Client: The target is an ABM domain-containing protein from an Acidobacteriota bacterium: MTAVIALVWMFDVRPDMTHDFERFYGADGDWTALSRRSRSFLGSSFLKDIASSSRYLLVEYWGEMVVYEKHVASFEKAIEALQRERDRFVLRMDAVGVFNALDTPDRKGPTWSRRGG
The starting design is a 76-residue minibinder: MSSAERALEEILSSFLIQLLVAAEEFENELDEAAESGDPGGGVRAATADFRRSVRRALRRFRRRVRRLRRRVRREQ

Here is the predicted structure of the unmutated complex.
């Protein structure tokens, strides 16, 4: 079984549009809703820089790169529309790269679940 | 642009994007059905998926509009 891949982006966002940006990539956002249509989408980490309230990191986890590429091709027009919407909020976007998500010894399971409230 | 106008514009844009996603997925599923061993079954499944997606999008849209209407009334 191939390792999970992680797609990583960094954003600098217009300071007056951070709430809209956070909603767009958040749990109930339109971008996330599209990613969820693929069974290969495994979730995301959406991170806000503690030192800069307008800088963010998005990590999306996918089971296979090939399936991600097919997903993007299958929703070409929808993704174009989503990208145009995103561009209203974003000053700069850097595609950091594509990574293998390696297993790590970390805190998992119940502790993270209890902090979900 | 006012806060209410901006919120409404976002609600409308989100709804239209969700319909576009549903439509594009429907087209993809029809292409897959045409290449399958059971095209009629594939078309029925694609139709059911499309109807489900549109209902979900409409329900979310109506909920968000209802919340916006309540917010506007409170500020009156």
């Amino acid at each position: 079984m191939t390792a999970v891949i992680a797609l990583v982006w960094m954003f600098d966002v217009r300071p007056d549009m951070t709430h809209d940006f956070e909603r767009f990539y958040g749990a109930d956002g339109d971008w996330t809703a599209l990613s969820r249509r693929s069974r290969s989408f495994l979730g995301s980490s959406f991170l806000k820089d503690i030192a800069s309230s307008s800088r963010y990191l998005l990590v999306e986890y996918w089971g296979e790169m090939v399936v991600y590429e097919k997903h993007v091709a299958s929703f070409e027009k929808a993704i174009e529309a989503l990208q145009r919407e995103r561009d209203r909020f974003v000053l700069r976007m850097d595609a950091v790269g594509v990574f293998n998500a390696l297993d790590t010894p970390d805190r998992k399971g119940p502790t993270w679940s209890r902090r979900g409230g | 642009m006012s806060s209410a106008e901006r919120a409404l514009e976002e609600i409308l844009s989100s709804f239209l994007i969700q319909l576009l996603v549903a439509a594009e997925e429907f087209e993809n599923e029809l292409d897959e059905a045409a290449e399958s061993g059971d095209p009629g079954g594939g078309v029925r499944a694609a139709t059911a998926d499309f109807r489900r997606s549109v209902r979900r999008a409409l329900r979310r849209f109506r909920r968000r509009v209802r919340r916006l209407r309540r917010r506007v009334r409170r500020e009156q």
Where do they meet?

Consultant: At a mostly helical site. The binder's first helix lies across target L34, F75, A78, A81 and L82, while its second faces target R23, D28, D30 and R37. All structures and binding effects here are computed predictions, not measurements.

Client: Would the binder bind better or worse after S13R and R64E?

Consultant: Neither; predicted binding is similar, so the start remains the running best. On the first helix, R13 replaces a hydrogen bond to target E85 with a salt bridge, but approaches positive target R88. On the second, E64 removes a like-charge pairing with target R23, while binder E10 switches its bridge from that arginine to R88. These effects may cancel.

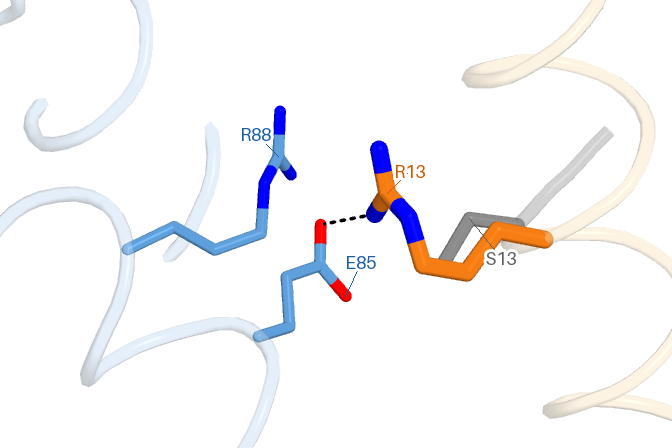
Binder S13R beside target E85 and R88, with the old side chain gray, the new orange and target residues blue. Throughout, dashed lines are the polar contacts of just the one model drawn; some don't hold up in repeat predictions, and the text doesn't count them.

Client: Does S13P cost us anything in binding?

Consultant: No cost; predicted binding holds, though the substitution is not kept. Proline rests against target E85 without serine's hydrogen bond, suggesting that bond is dispensable.

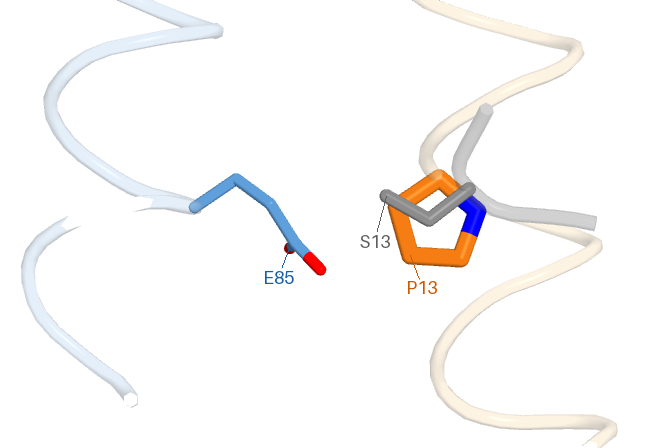
Binder S13P beside target E85.

Client: How does E10D compare with the running best?

Consultant: It matches it closely in predicted affinity and is not adopted. The shorter acid keeps the salt bridge to target R23 and adds one to R88, but lies near target E85 as well as D20, where repulsion may offset the gain.

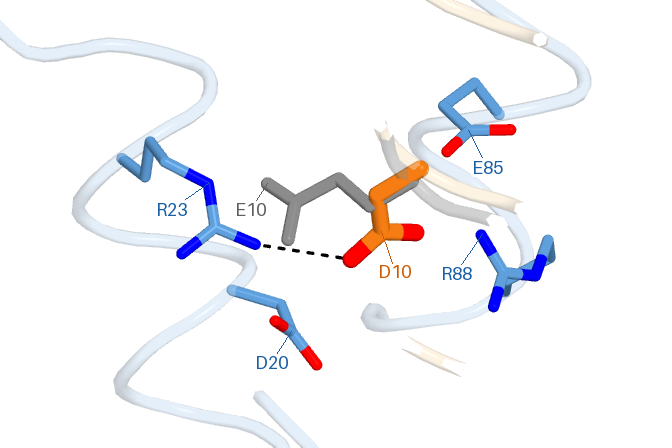
Binder E10D among target D20, R23, E85 and R88.

Client: Is binding preserved with S13L and L20K?

Consultant: No, it is predicted to drop sharply. The variant cannot be placed reliably, so its contacts are unknown. Binder L20 originally touches target A78, a nonpolar spot that may suit lysine poorly, but the two substitutions are not separated.

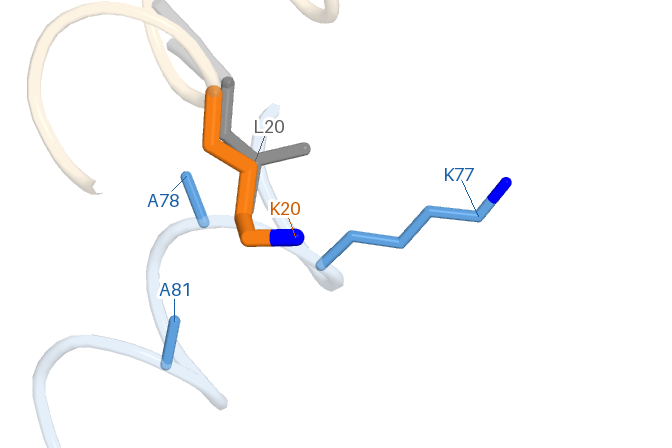
Binder L20K near target K77, A78 and A81.

Client: Would binding be better or worse after S13A and E24K?

Consultant: Much worse, the predictions say. A13 still touches target E85, but K24 loses glutamate's hydrogen bonds to the backbone of target E76, K77 and A78, lying against S74 and F75 instead. Binder N28 also lets go of target S74. Glutamate plausibly caps the exposed backbone amides where a target helix begins, which lysine cannot do.

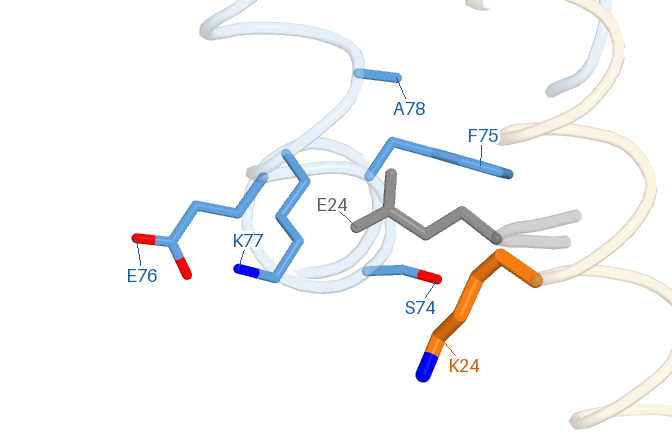
Binder E24K beside target S74 through A78.

Client: Do I17N, L20V, N28L and R60K cost us anything?

Consultant: Yes, much of the predicted binding is lost, and no dependable arrangement emerges. Previously, binder I17 and L20 cover target A78, A81 and L82, N28 bonds to target S74, and R60 holds target D28 and D30. Shrinking the nonpolar face may contribute.

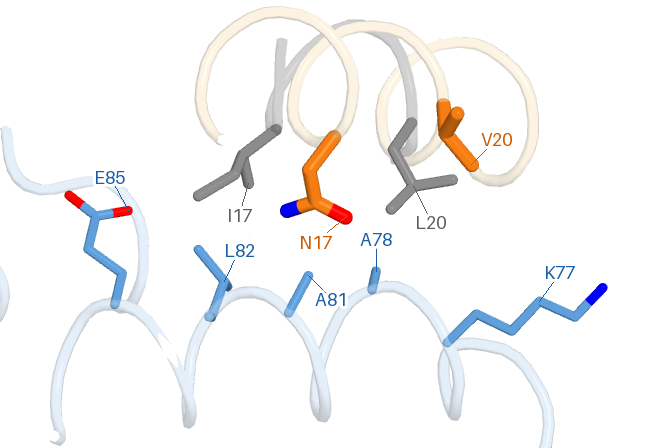
Binder I17N and L20V near target A78, A81 and L82.

Client: How does S53D compare with the running best?

Consultant: It outperforms it in predicted affinity and is carried forward. On the second helix, a hydrogen bond to target R37 becomes a salt bridge, and binder R56 no longer sits close to that arginine. An acid appears well suited to this positive neighborhood.

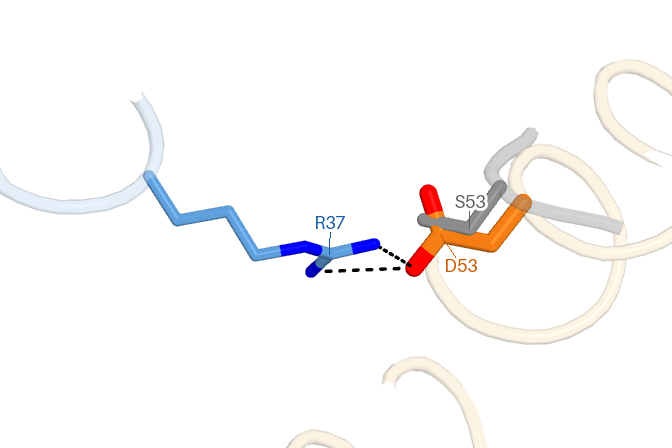
Binder S53D beside target R37.

Client: Is binding preserved with E10R, V21R, E24D and R64Q?

Consultant: No, modelled binding is greatly reduced, with no trustworthy placement. Arginine may crowd valine's spot against target L34, R37 and F75, and D24 may be too short to reach the target backbone. The charges facing target R23 change too, so blame cannot be assigned.

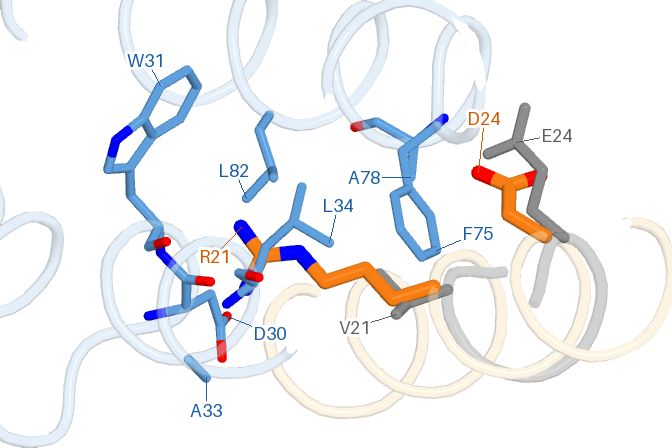
Binder E24D and V21R, overlaid on the earlier design's pose, near target L34, F75 and A78.

Client: Would the binder do better or worse with E10I and N28I?

Consultant: Better, by prediction, and both join the running best. I10 gives up the salt bridge to target R23 but rests against target D20 without glutamate's like charge. I28 trades a backbone hydrogen bond at target S74 for packing that extends to F75. Either relieved repulsion or added nonpolar contact could explain the gain.

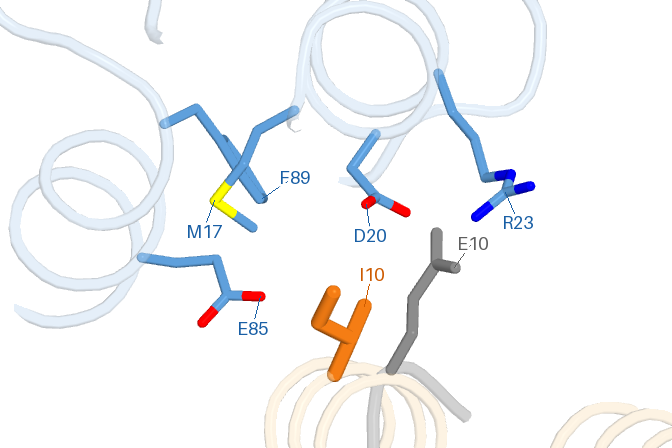
Binder E10I near target M17, D20, R23 and F89.

Client: Is there a cost to I10V with R64I?

Consultant: Yes, a large predicted loss. The smaller V10 leaves target D20 and only grazes target E85 and R88. I64 sheds the like charge near target R23 but finds no stable partner. These contacts hardly explain so large a drop.

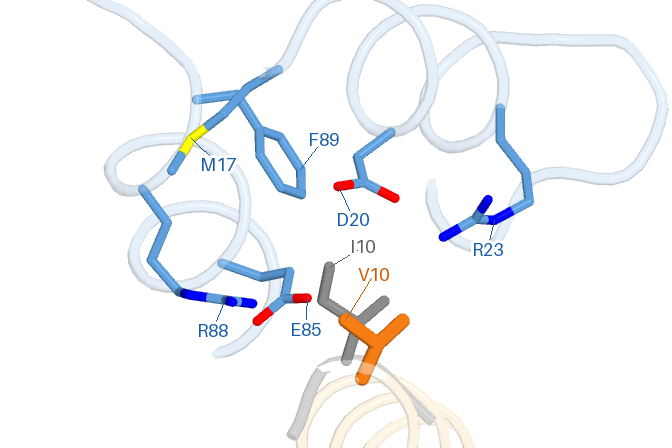
Binder I10V near target D20, E85 and R88.

Client: How does the variant with S13H and V21Y compare?

Consultant: It falls far short of the running best in predicted affinity, and its position on the target is uncertain. Binder V21 fits against target L34 and R37, where tyrosine may be too bulky; histidine's share is unknown.

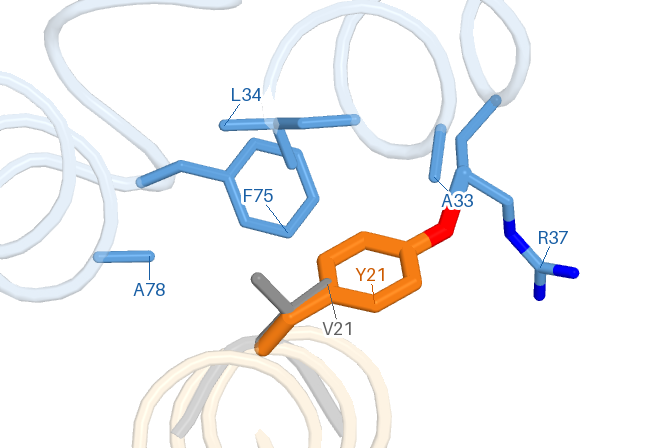
Binder V21Y near target L34, R37 and F75.

Client: Is binding preserved with E9D, S13T, Q18N and E25Q?

Consultant: Preserved and improved, as modelled, making this the running best. D9 retains the salt bridge to target R88, T13 swaps a hydrogen bond for packing against target E85, and N18 only brushes target D30, its former hydrogen-bond partner. Q25 stays against target R37 and F75 without the salt bridge, while binder V21 gains contact with F75. With several polar bonds lost, the contacts offer no clear explanation.

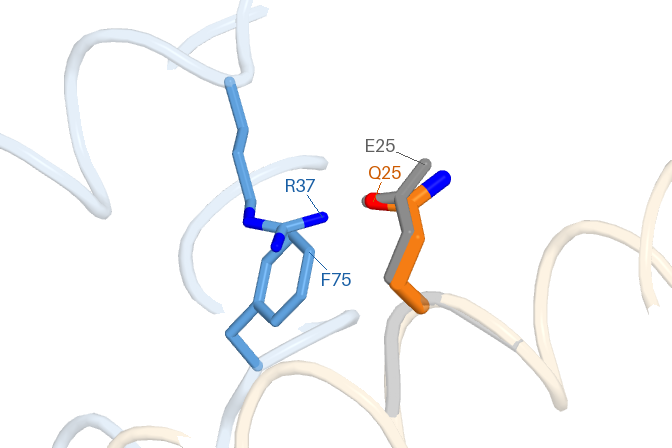
Binder E25Q beside target R37 and F75.

Client: Would binding be better or worse after I17Q and E24I?

Consultant: Worse, according to the prediction. Q17 keeps target L82 but loses A81. I24 still touches target F75, but its side chain cannot hydrogen-bond to the backbone of target K77 and A78. Neighboring binder residues lose contacts too, suggesting a looser fit.

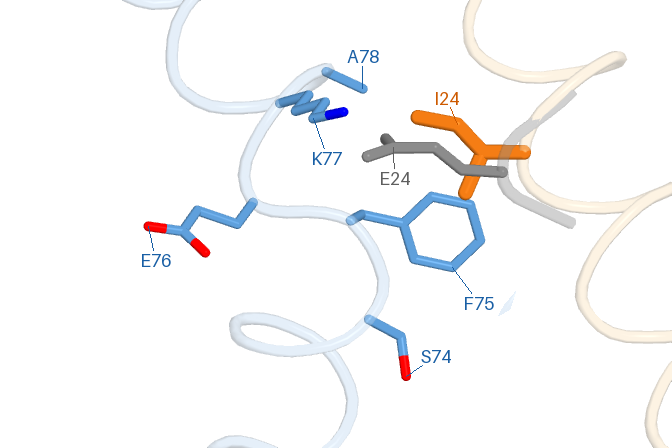
Binder E24I beside target F75, K77 and A78.

Client: Does V21F alone cost us anything?

Consultant: Yes, predicted binding falls steeply. The ring keeps target L34 but exchanges R37 and F75 for D30, A78 and L82. This isolated substitution suggests that hydrophobicity is not enough here: the side chain probably must also be small, consistent with the arginine and tyrosine variants.

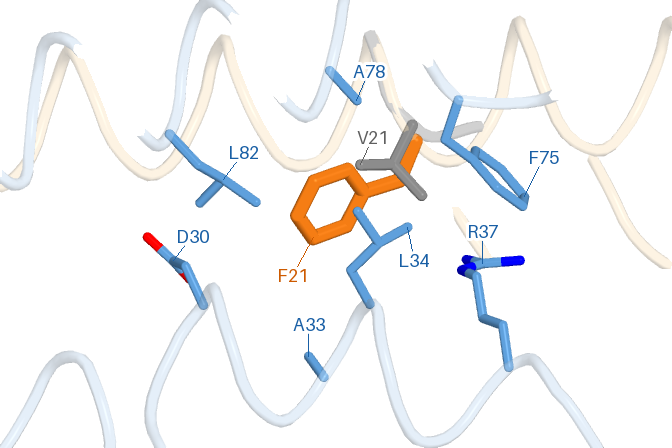
Binder V21F among target D30, L34, R37, F75, A78 and L82.

Client: How does T13E compare with the running best?

Consultant: Its computed affinity is a close match, so T13 stays. Glutamate still lies against target E85 despite their shared charge. New contacts elsewhere, including binder I10 with target F89 and binder Q25 hydrogen-bonding to target R37, may compensate.

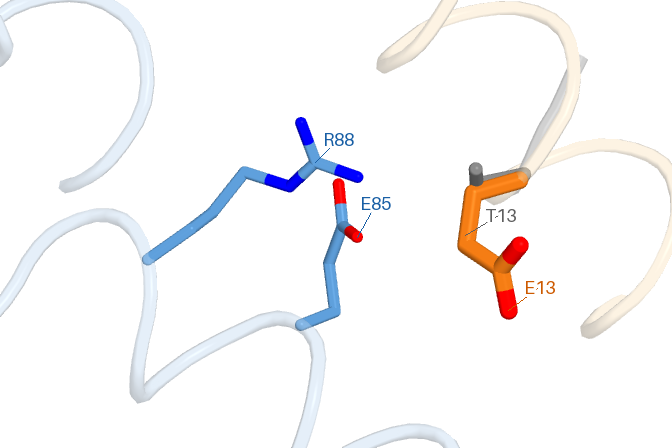
Binder T13E beside target E85 and R88.

Client: Is binding preserved with I10K, S14H, Q25F and R60D?

Consultant: No, it is expected to be far weaker. K10 gains a salt bridge to target D20, H14 keeps the hydrogen bond to target D30, and F25 remains against target R37 and F75. However, D60 loses arginine's hold on target D28 and D30. An acid facing that acidic patch is a plausible, though unisolated, cause.

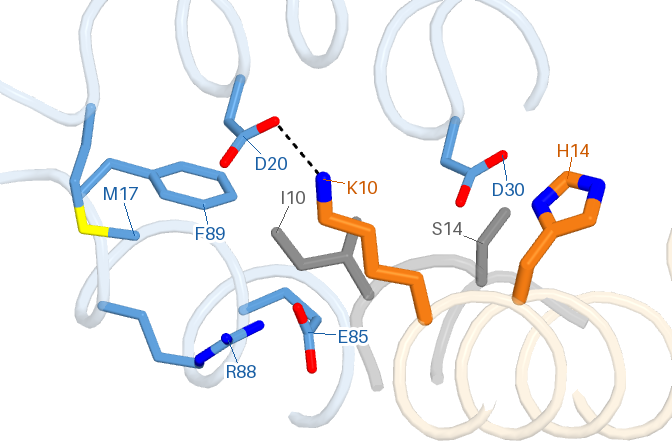
Binder I10K and S14H near target D20 and D30.

Client: Would the binder bind better or worse after D9A?

Consultant: Neither; it is predicted to be similar, and D9 stays. Alanine gives up the salt bridge to target R88, while binder I10 reaches target F89 and binder Q25 hydrogen-bonds to target R37. The bridge seems optional.

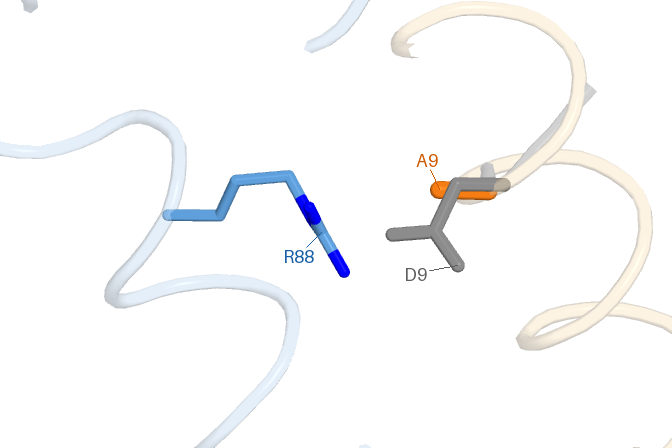
Binder D9A beside target R88.

Client: Do T13P, I17L, Q25E and I28N cost us binding?

Consultant: Yes, a great deal in the prediction. P13 only skims target E85 and R88, while L17 adds target E85 to A81 and L82. E25 touches target R37 without a salt bridge, and N28 regains its bond to target S74 but loses F75, as does binder V21. Reduced packing around F75 may matter, though no single substitution is isolated.

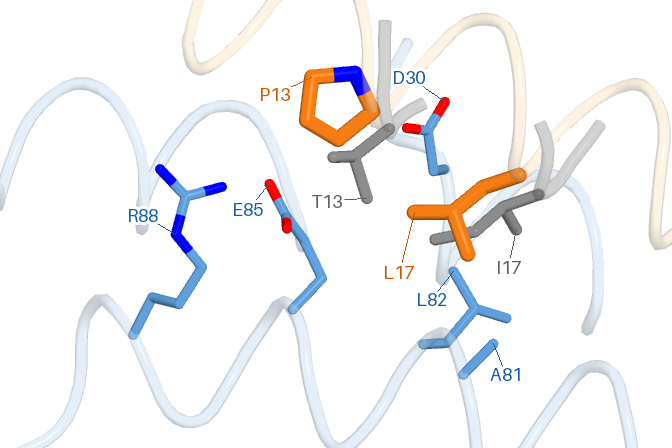
Binder I17L and T13P near target A81, L82, E85 and R88.

Client: How does D53W compare with the running best?

Consultant: It falls short in predicted affinity. Tryptophan leans on target R37 but cannot form aspartate's salt bridge, supporting the idea that charge matters more than bulk here.

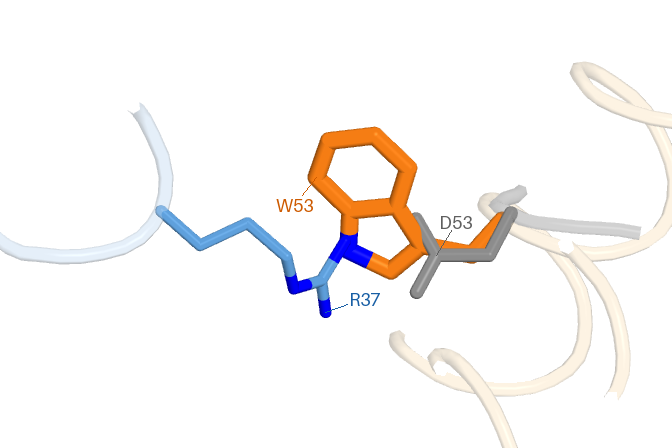
Binder D53W beside target R37.

Client: Which design is best overall?

Consultant: The one carrying E9D, E10I, S13T, Q18N, E25Q, N28I and S53D. It is predicted to bind far better than the start, with a confidently modelled interface: MSSAERALDIILTSFLINLLVAAEQFEIELDEAAESGDPGGGVRAATADFRRDVRRALRRFRRRVRRLRRRVRREQ

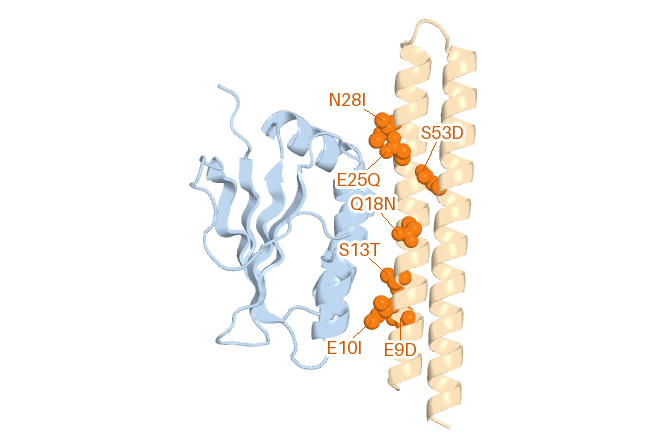
The final complex, with the target pale blue, the binder pale orange and side chains that differ from the start as orange spheres.

Client: What does this target want from a binder?

Consultant: The predictions favor a nonpolar first-helix face: I17 against target A81 and L82, L20 against target K77 and A78, and a small V21 against target L34, R37 and F75. Isoleucines at binder positions 10 and 28 are favored as a pair. Around that face, they favor D53 pairing with target R37, E24 accepting hydrogen bonds from the target backbone, and R60 holding target D28 and D30. Binder positions 9 and 13 are more forgiving.

The clearest things to avoid are a bulky residue at binder position 21 and giving up the acid at 53. Replacing E24, making 17 or 20 polar, or reversing the charge at 60 also looks unfavorable, though that evidence comes from combined substitutions.